# A nanobody against a DUF306 domain-containing protein

The starting design is a nanobody that lies across the strands of its target and a neighbouring loop. The target is a DUF306 domain-containing protein from unclassified Acidobacteriota. All structures and outcomes here are computed, with no measured affinities behind them.

Target sequence: MNRLTRAAVLAAGLLLAAACDESLTRPSDIEGRTWRLVSLTRTGTASINVADPSRYTLRFADGGHVNVRSDCNTCGGAYSLTGTSFSIGALACTRAFCGDASLDADYTRALQTARSLARAGTELTIQCDGVVLRFQM

Starting nanobody: QVQLQESGGGLVQAGGSLRLSCAASGSISRFAIMGWYRQAPGKLRELVAAIFSDGSTFYADSVKGRFTISRDNAKNTVYLQMNSLKAEDTAVYYCNALEPGSGPDIDYWGQGTQVTVSS

The two are predicted to dock like this:
Amino acid sequence: MNRLTRAAVLAAGLLLAAACDESLTRPSDIEGRTWRLVSLTRTGTASINVADPSRYTLRFADGGHVNVRSDCNTCGGAYSLTGTSFSIGALACTRAFCGDASLDADYTRALQTARSLARAGTELTIQCDGVVLRFQM
Amino acid sequence: QVQLQESGGGLVQAGGSLRLSCAASGSISRFAIMGWYRQAPGKLRELVAAIFSDGSTFYADSVKGRFTISRDNAKNTVYLQMNSLKAEDTAVYYCNALEPGSGPDIDYWGQGTQVTVSS
């Protein structure tokens, strides 16, 4: 929904398109692509640059499913995207130990607290509880 | 409690094939993930392959193109077809199933089956 100060004057009723707000991200904008994590930033700390983005991925599949690579593990779950709101339901992950330096736990924990998602060109940003995840195509 | 039983391990020459089976004592349709792990002596257990409830699959880089995971819901069984076997594939192979819970996820492990690849 656009801000009432400007949208309320429209009286167009043609705001029937769910995405009249250009800030909204539609599922078609993100589906069928593999997104590779380039940085993980905790509130109040410096960003962690991901050395190998191909090992931390996010792929949105048909039917509201998400597939995740997390270092030596893989996960699956359901997602929802409505307007700017984004969430991942229960995320089930394989149980390998990827080593002490792995971002496996950090990445999967952040994803399960996701709150919003935005795409800008080849970048995807996910806001989580105290963490921002940035991806590239 | 679900029980998982692996079978099909054994001794095979390099370049050969084996098919592992993991039979569950109950319906496998309730598991979010079923998978195969392996552990060689002195090494950490590693994920080999996984299959999700939606049919999507994952393979470790070391086995891609040689191993295929599949399932048969009617038989409550998951399979690992292992082709072009190498000495480094020698390990105990474990079946795992992950059930989503309202709290921590619940996982079940088989007892393991030995695969030995002779050169």
């Amino acid at each position: 929904m656009n801000r009432l100060t400007r949208a309320a004057v429209l009286a167009a009723g043609l705001l029937l398109a769910a995405a009249c707000d250009e800030s909204l991200t539609r599922p078609s904008d993100i589906e069928g692509r593999t997104w590779r994590l380039v940085s993980l930033t905790r509130t109040g700390t410096a960003s962690i640059n991901v050395a190998d983005p191909s090992r931390y991925t996010l792929r949105f599949a048909d039917g509201g499913h998400v597939n995740v690579r997390s270092d030596c593990n893989t996960c699956g779950g359901a997602y929802s995207l409505t307007g700017t709101s984004f969430s991942i339901g229960a995320l089930a992950c394989t149980r390998a130990f990827c080593g002490d330096a792995s971002l496996d736990a950090d990445y999967t924990r952040a994803l399960q607290t996701a709150r919003s998602l935005a795409r800008a060109g080849t970048e995807l940003t996910i806001q989580c509880d105290g963490v921002v995840l940035r991806f590239q195509m | 409690q679900v029980q998982l039983q692996e079978s099909g391990g054994g001794l095979v020459q390099a370049g050969g094939s084996l098919r592992l089976s993991c039979a569950a004592s109950g319906s496998i349709s309730r598991f979010a993930i079923m998978g195969w792990y392996r552990q060689a002596p002195g090494k950490l257990r590693e994920l080999v392959a996984a299959i999700f409830s939606d049919g999507s699959t994952f393979y470790a880089d070391s086995v891609k193109g040689r191993f295929t995971i599949s399932r048969d819901n009617a038989k409550n069984t998951v399979y690992l077809q292992m082709n072009s076997l190498k000495a480094e594939d020698t390990a105990v192979y474990y079946c795992n199933a992950l059930e989503p819970g309202s709290g921590p996820d619940i996982d079940y492990w088989g007892q393991g089956t030995q695969v030995t690849v002779s050169s």

Numbering is sequential along each chain and follows no antibody scheme.

The target loop running from Ala90 to Phe97 meets the binder's Ile33 in CDR1, Leu98 in CDR3, and framework residues Tyr37, Leu44 and Leu47. Tyr37 also forms a hydrogen bond to the backbone of target Arg95. On the strands, CDR2 residues Phe52 and Phe58 both rest against target Thr74, and Ser56 hydrogen-bonds to target Asn67. Framework Asp61 pairs with target Arg55 and Arg69, while framework Lys64 sits near the like charge of Arg69.

## Ser29Glu, Ile33Val and Ser56Gly

This design scores far below the start and has no reliable predicted pose. Binder Ser29 had no lasting contact, but Ile33 lay against target Ala92, Cys93 and Thr94, and Ser56 bonded to target Asn67. Shortening one side chain and removing the other may weaken both areas, although the three replacements cannot be judged separately here.

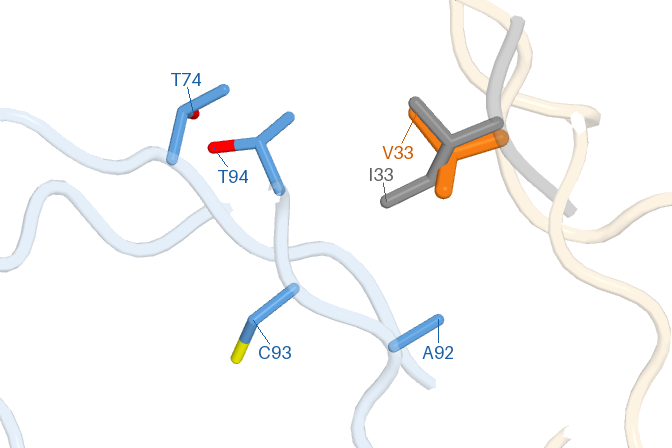
Ile33Val near target Thr74, Ala92, Cys93 and Thr94, with the old side chain gray, the new one orange and target residues blue. These views use one predicted model apiece and draw its polar contacts as dashes; the text follows the consensus of the predictions, so the two can differ.

## Ala32Pro

The design ranks about level with the start, which remains the best design so far. In CDR1, proline rests against target Ala92, which alanine only grazed, and binder Lys64 no longer lies close to target Arg69. Neither change brings a clear benefit.

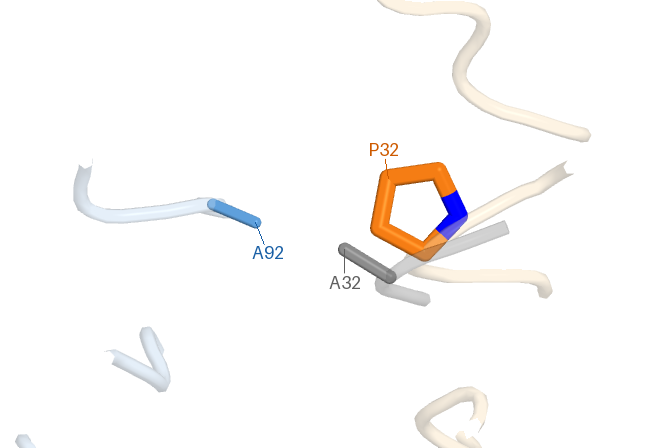
Ala32Pro beside target Ala92.

## Leu98Asn, Asp105Tyr and Ile106Val

These CDR3 replacements underperform the start in silico, and the pose becomes uncertain. Binder Leu98 had covered target Ala92, Asp105 had brushed target Leu91, Ala92 and Arg95, and Ile106 had no consistent contact. A polar amide may suit the methyl group of Ala92 poorly, but the other replacements could also be responsible.

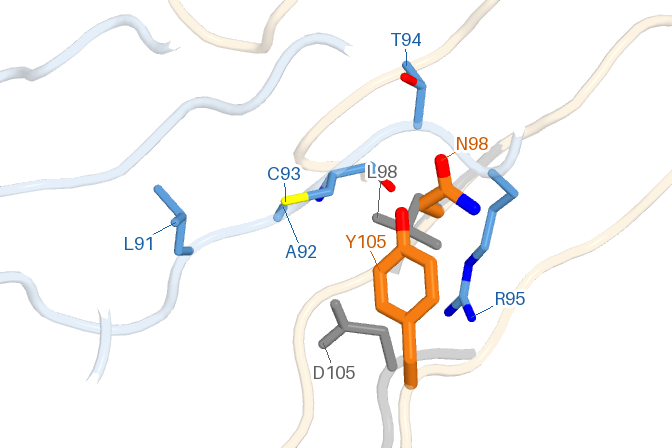
Asp105Tyr and Leu98Asn, laid onto the earlier pose beside target residues Leu91 to Arg95.

## Asp107Lys

Predicted affinity decreases sharply from the start, and no dependable pose emerges. Asp107 in CDR3 only just reaches target Arg95, yet charges act at a distance. Reversing the charge probably turns attraction into repulsion.

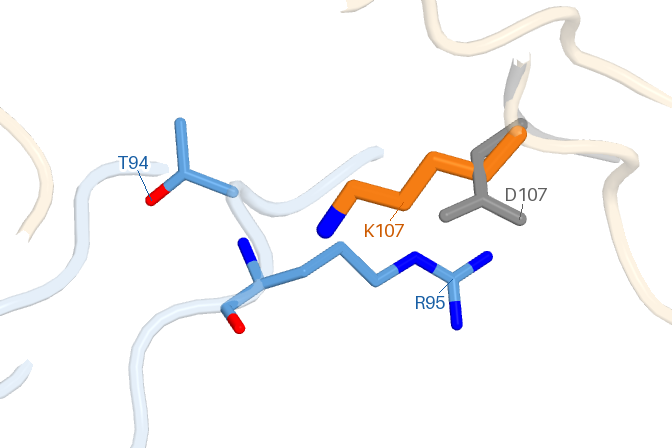
Asp107Lys, laid onto the earlier pose near target Thr94 and Arg95.

## Ile33Val in the starting design

This design ranks lower than the start. Valine, one carbon shorter, keeps none of isoleucine's steady contact with target Ala92, Cys93 and Thr94. The lost packing seems to outweigh any relief from binder Lys64 leaving target Arg69.

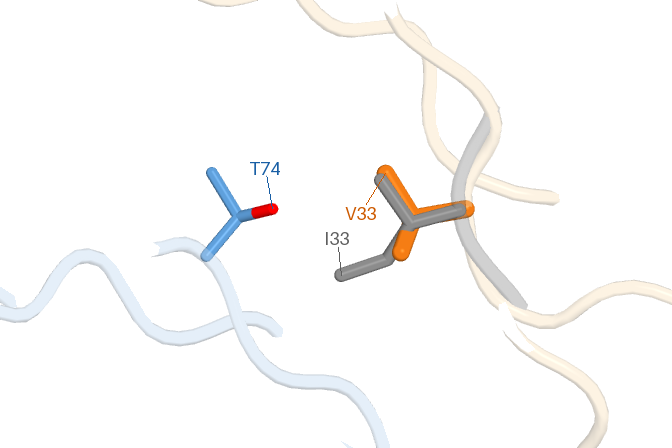
Ile33Val near target Thr74, with the old binder laid onto the new pose.

## Asp105Gln

The design outperforms the start in silico and becomes the best design so far. Where aspartate skimmed the target loop, glutamine lies against Ala92, Cys93 and Arg95 and hydrogen-bonds to the Cys93 backbone. Its extra reach and its amide, which can donate a hydrogen bond, plausibly explain the gain.

The surrounding contacts shift too. Binder Ile33 leaves target Ala92 and Thr94 for Thr74 and Gly76, binder Leu98 gains target Thr94, and binder Leu44 loses target Phe97.

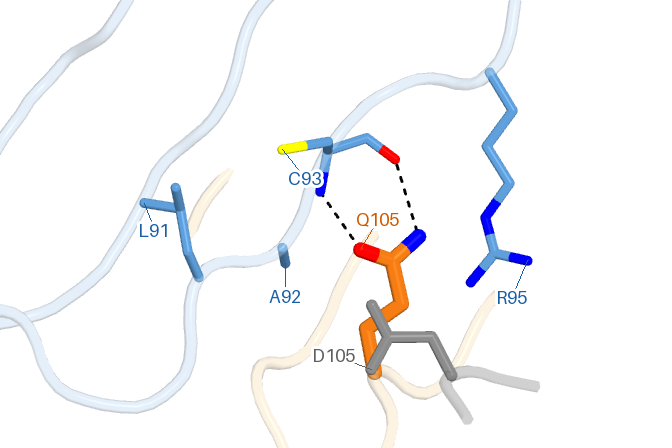
Asp105Gln with target Leu91, Ala92, Cys93 and Arg95.

## Ile33Trp

Tryptophan scores far below the best design so far, leaving no trustworthy pose. Binder Ile33 had fitted against target Thr74, Cys75 and Gly76, where the strand probably leaves too little room for a rigid double ring.

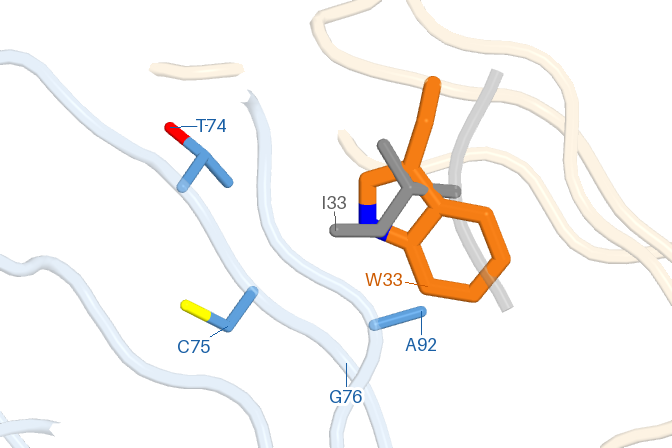
Ile33Trp with target Thr74, Cys75, Gly76 and Ala92.

## Gly103Lys

Predicted affinity increases, and Lys103 is carried forward with Gln105. This CDR3 glycine had no stable contact, whereas lysine lies against target Ala90, which binder Pro100 ceases to touch. No salt bridge appears, so the benefit may come from the hydrocarbon part of lysine or from a changed loop shape.

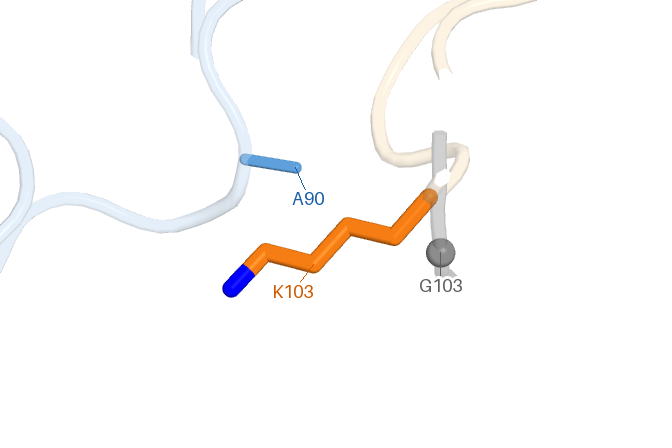
Gly103Lys beside target Ala90.

## Ile33Val alongside Lys103 and Gln105

This time valine ranks higher, and it joins the best design so far. Isoleucine touched target Thr74 and Cys75, and valine keeps only Cys75, so the contacts alone do not explain the gain. With position 33 now facing the strand instead of the loop, a smaller side chain may fit more easily. A replacement's value can depend on the rest of the binder.

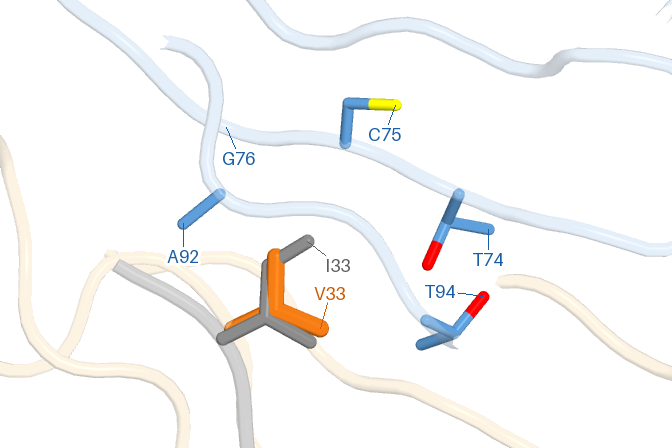
Ile33Val with target Thr74, Cys75, Gly76, Ala92 and Thr94.

## Leu98Val

The design ranks much worse than the best design so far. Binder Leu98 spans target Ala92, Cys93 and Thr94, while valine reaches only Ala92. Binder Val33 swaps target Cys75 for Ala92, and binder Ala32 loses target Gly76. Hydrophobicity alone appears insufficient here without leucine's length.

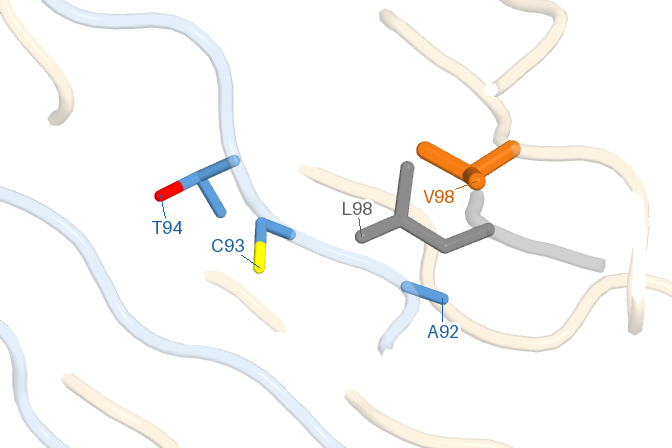
Leu98Val with target Ala92, Cys93 and Thr94.

## Ala32Gly, Phe52Tyr and Asp54Glu

Predicted affinity decreases steeply, and the nanobody adopts a different pose. Before, binder Ala32 touched target Gly76, Phe52 lay on target Asn67 and Thr74, and Asp54 in CDR2 paired with target Arg59 and bonded to Asn67. Now Tyr52 and Glu54 both meet target Arg95, and Gly32 grazes target Thr94. Each replacement is chemically modest, but together they displace CDR2 from the strands.

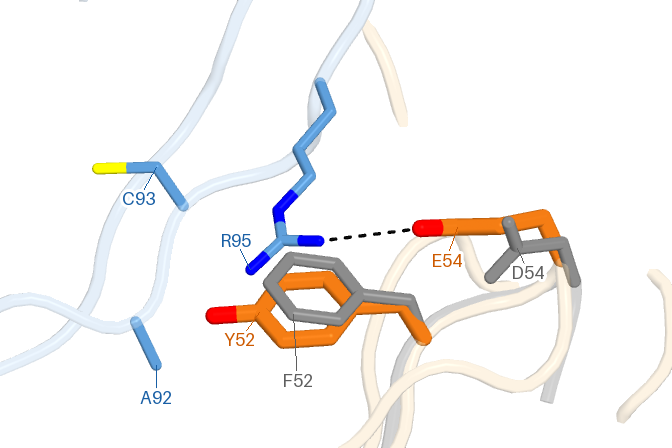
Phe52Tyr and Asp54Glu near target Ala92, Cys93 and Arg95, with the old binder laid onto the new pose.

## Gly101Pro

This CDR3 replacement scores well below the best design so far. Proline lies against target Ala90, Leu91 and Ala92, where glycine only brushed Ala90. However, binder Ala32, Val33 and Phe58 lose target Gly76, Cys75 and Cys72, respectively. The rigid ring may gain its local contacts at the expense of the overall fit.

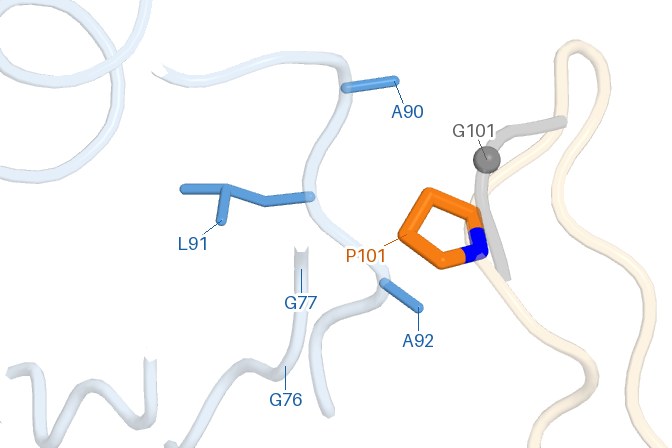
Gly101Pro with target Gly76, Gly77, Ala90, Leu91 and Ala92.

## Asp54Gly

The design underperforms in silico by a wide margin. Removing the binder's carboxylate abolishes the salt bridge to target Arg59 and the hydrogen bond to target Asn67. Binder Ala32, Val33 and Phe58 lose contacts too, suggesting that Asp54 helps seat the whole binding face.

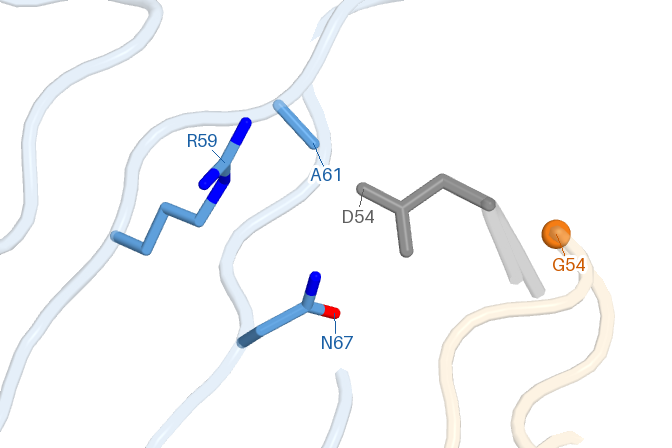
Asp54Gly with target Arg59, Ala61 and Asn67.

## Asp107Ser

Serine ranks far lower than the best design so far, and the pose is left unresolved. By this stage binder Asp107 forms a salt bridge with target Arg95. Since a neutral residue fares badly, as lysine did, the negative charge itself seems to matter.

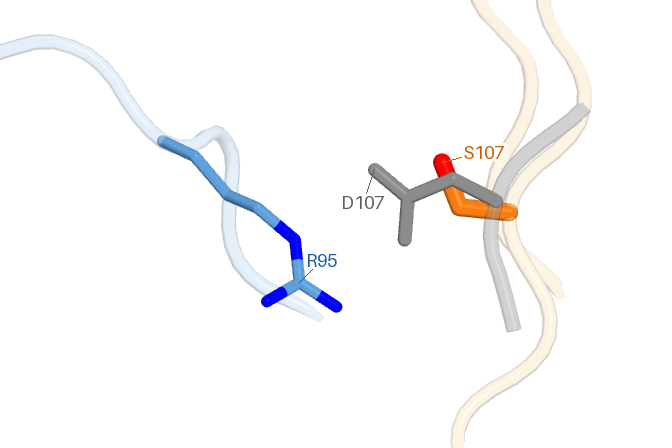
Asp107Ser, laid onto the earlier pose beside target Arg95.

## Val33Ile, Glu99Arg and Gln105Asp

The combination ranks much worse and binds in another predicted pose. Binder position 105 gives up the target loop, including the Cys93 backbone, to pair with target Arg69 and bond to Thr74. Ile33 touches target Thr74 as well as Cys75, and Arg99 loses glutamate's faint contact with target Ala92. Undoing two earlier gains may contribute, but the effect of the charge reversal cannot be separated.

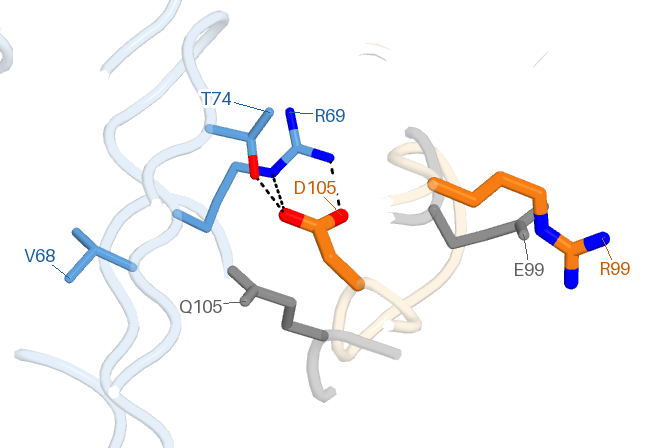
Gln105Asp and Glu99Arg with target Val68, Arg69 and Thr74, the old binder laid onto the new pose.

## Asp54Asn

Asparagine scores below the best design so far, though less severely than glycine did. It keeps aspartate's shape but only grazes target His65 and Asn67, losing both the Arg59 salt bridge and the Asn67 hydrogen bond. A new pairing of binder Asp61 with target Arg69 does not make up the loss, which points to a need for charge at position 54.

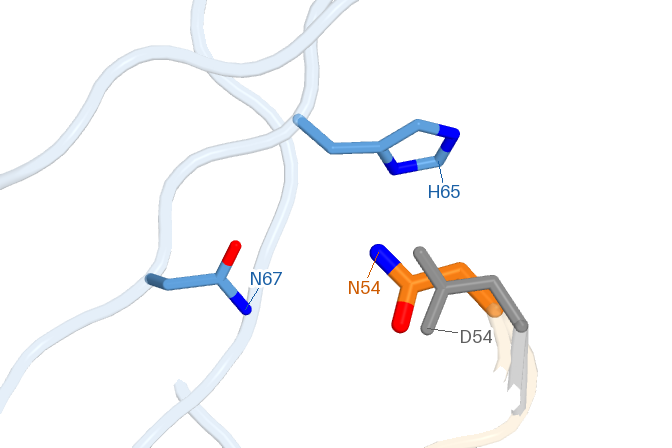
Asp54Asn near target His65 and Asn67, with the old binder laid onto the new pose.

## Ser56Asp, Pro100Leu and Ser102Lys

Predicted affinity increases, and all three replacements are kept. Binder Asp56 preserves serine's hydrogen bond to target Asn67. Leu100 reaches target Gly77, where proline had no steady contact, and Lys102, like serine, only skims target Ala90. Binder Gln105 loses its contact with target Arg95. Covering the exposed strand with leucine may help, as may extra negative charge near target Arg59, but no design isolates either effect.

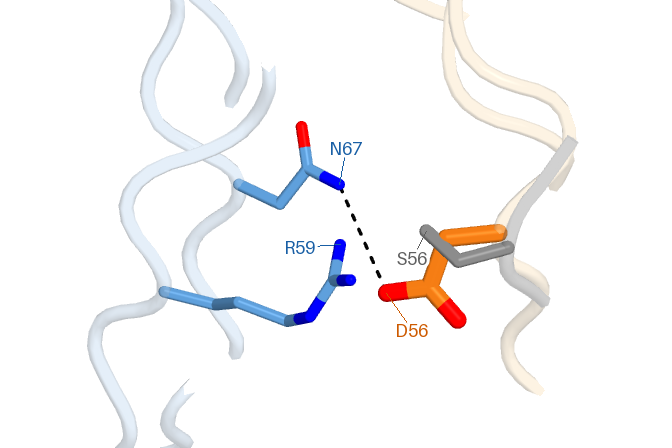
Ser56Asp with target Arg59 and Asn67.

## The resulting design

The best design overall carries Ile33Val, Ser56Asp, Pro100Leu, Ser102Lys, Gly103Lys and Asp105Gln. It ranks far better than the start, and its interface is predicted with confidence.

Final nanobody: QVQLQESGGGLVQAGGSLRLSCAASGSISRFAVMGWYRQAPGKLRELVAAIFSDGDTFYADSVKGRFTISRDNAKNTVYLQMNSLKAEDTAVYYCNALELGKKPQIDYWGQGTQVTVSS

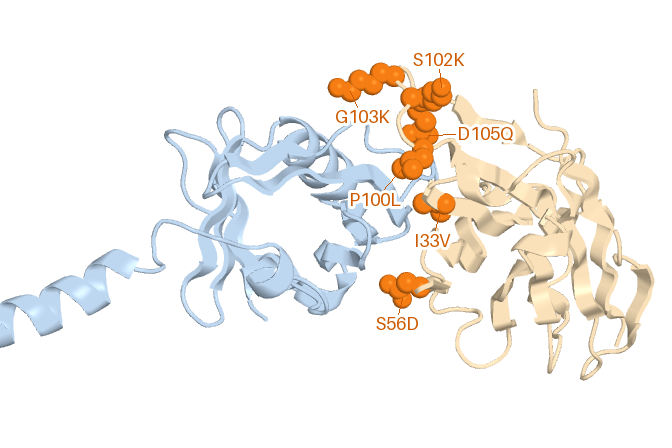
The whole final complex, with the target pale blue, the binder pale orange and side chains that differ from the start as orange spheres.

## What the target asks of a binder

The predictions favor aspartate at binder positions 54 and 107, paired with target Arg59 and Arg95. Along the target loop, they favor Leu98 for its hydrophobic reach, Gln105 for its hydrogen bond to the Cys93 backbone, and Lys103 against Ala90. Position 33 suits a compact branched side chain: isoleucine in the starting design, and valine once Lys103 and Gln105 are present.

Binder Tyr37, Leu47, Phe52 and Phe58 supply aromatic and hydrophobic support, and Asp61 pairs with target Arg55, though none is tested alone. Asp56, Leu100 and Lys102 are favored as a group.

The models argue against removing either key negative charge, shortening Leu98, crowding position 33 with tryptophan or stiffening Gly101 with proline. They favor new contacts that leave the binder seated on both the strands and the loop.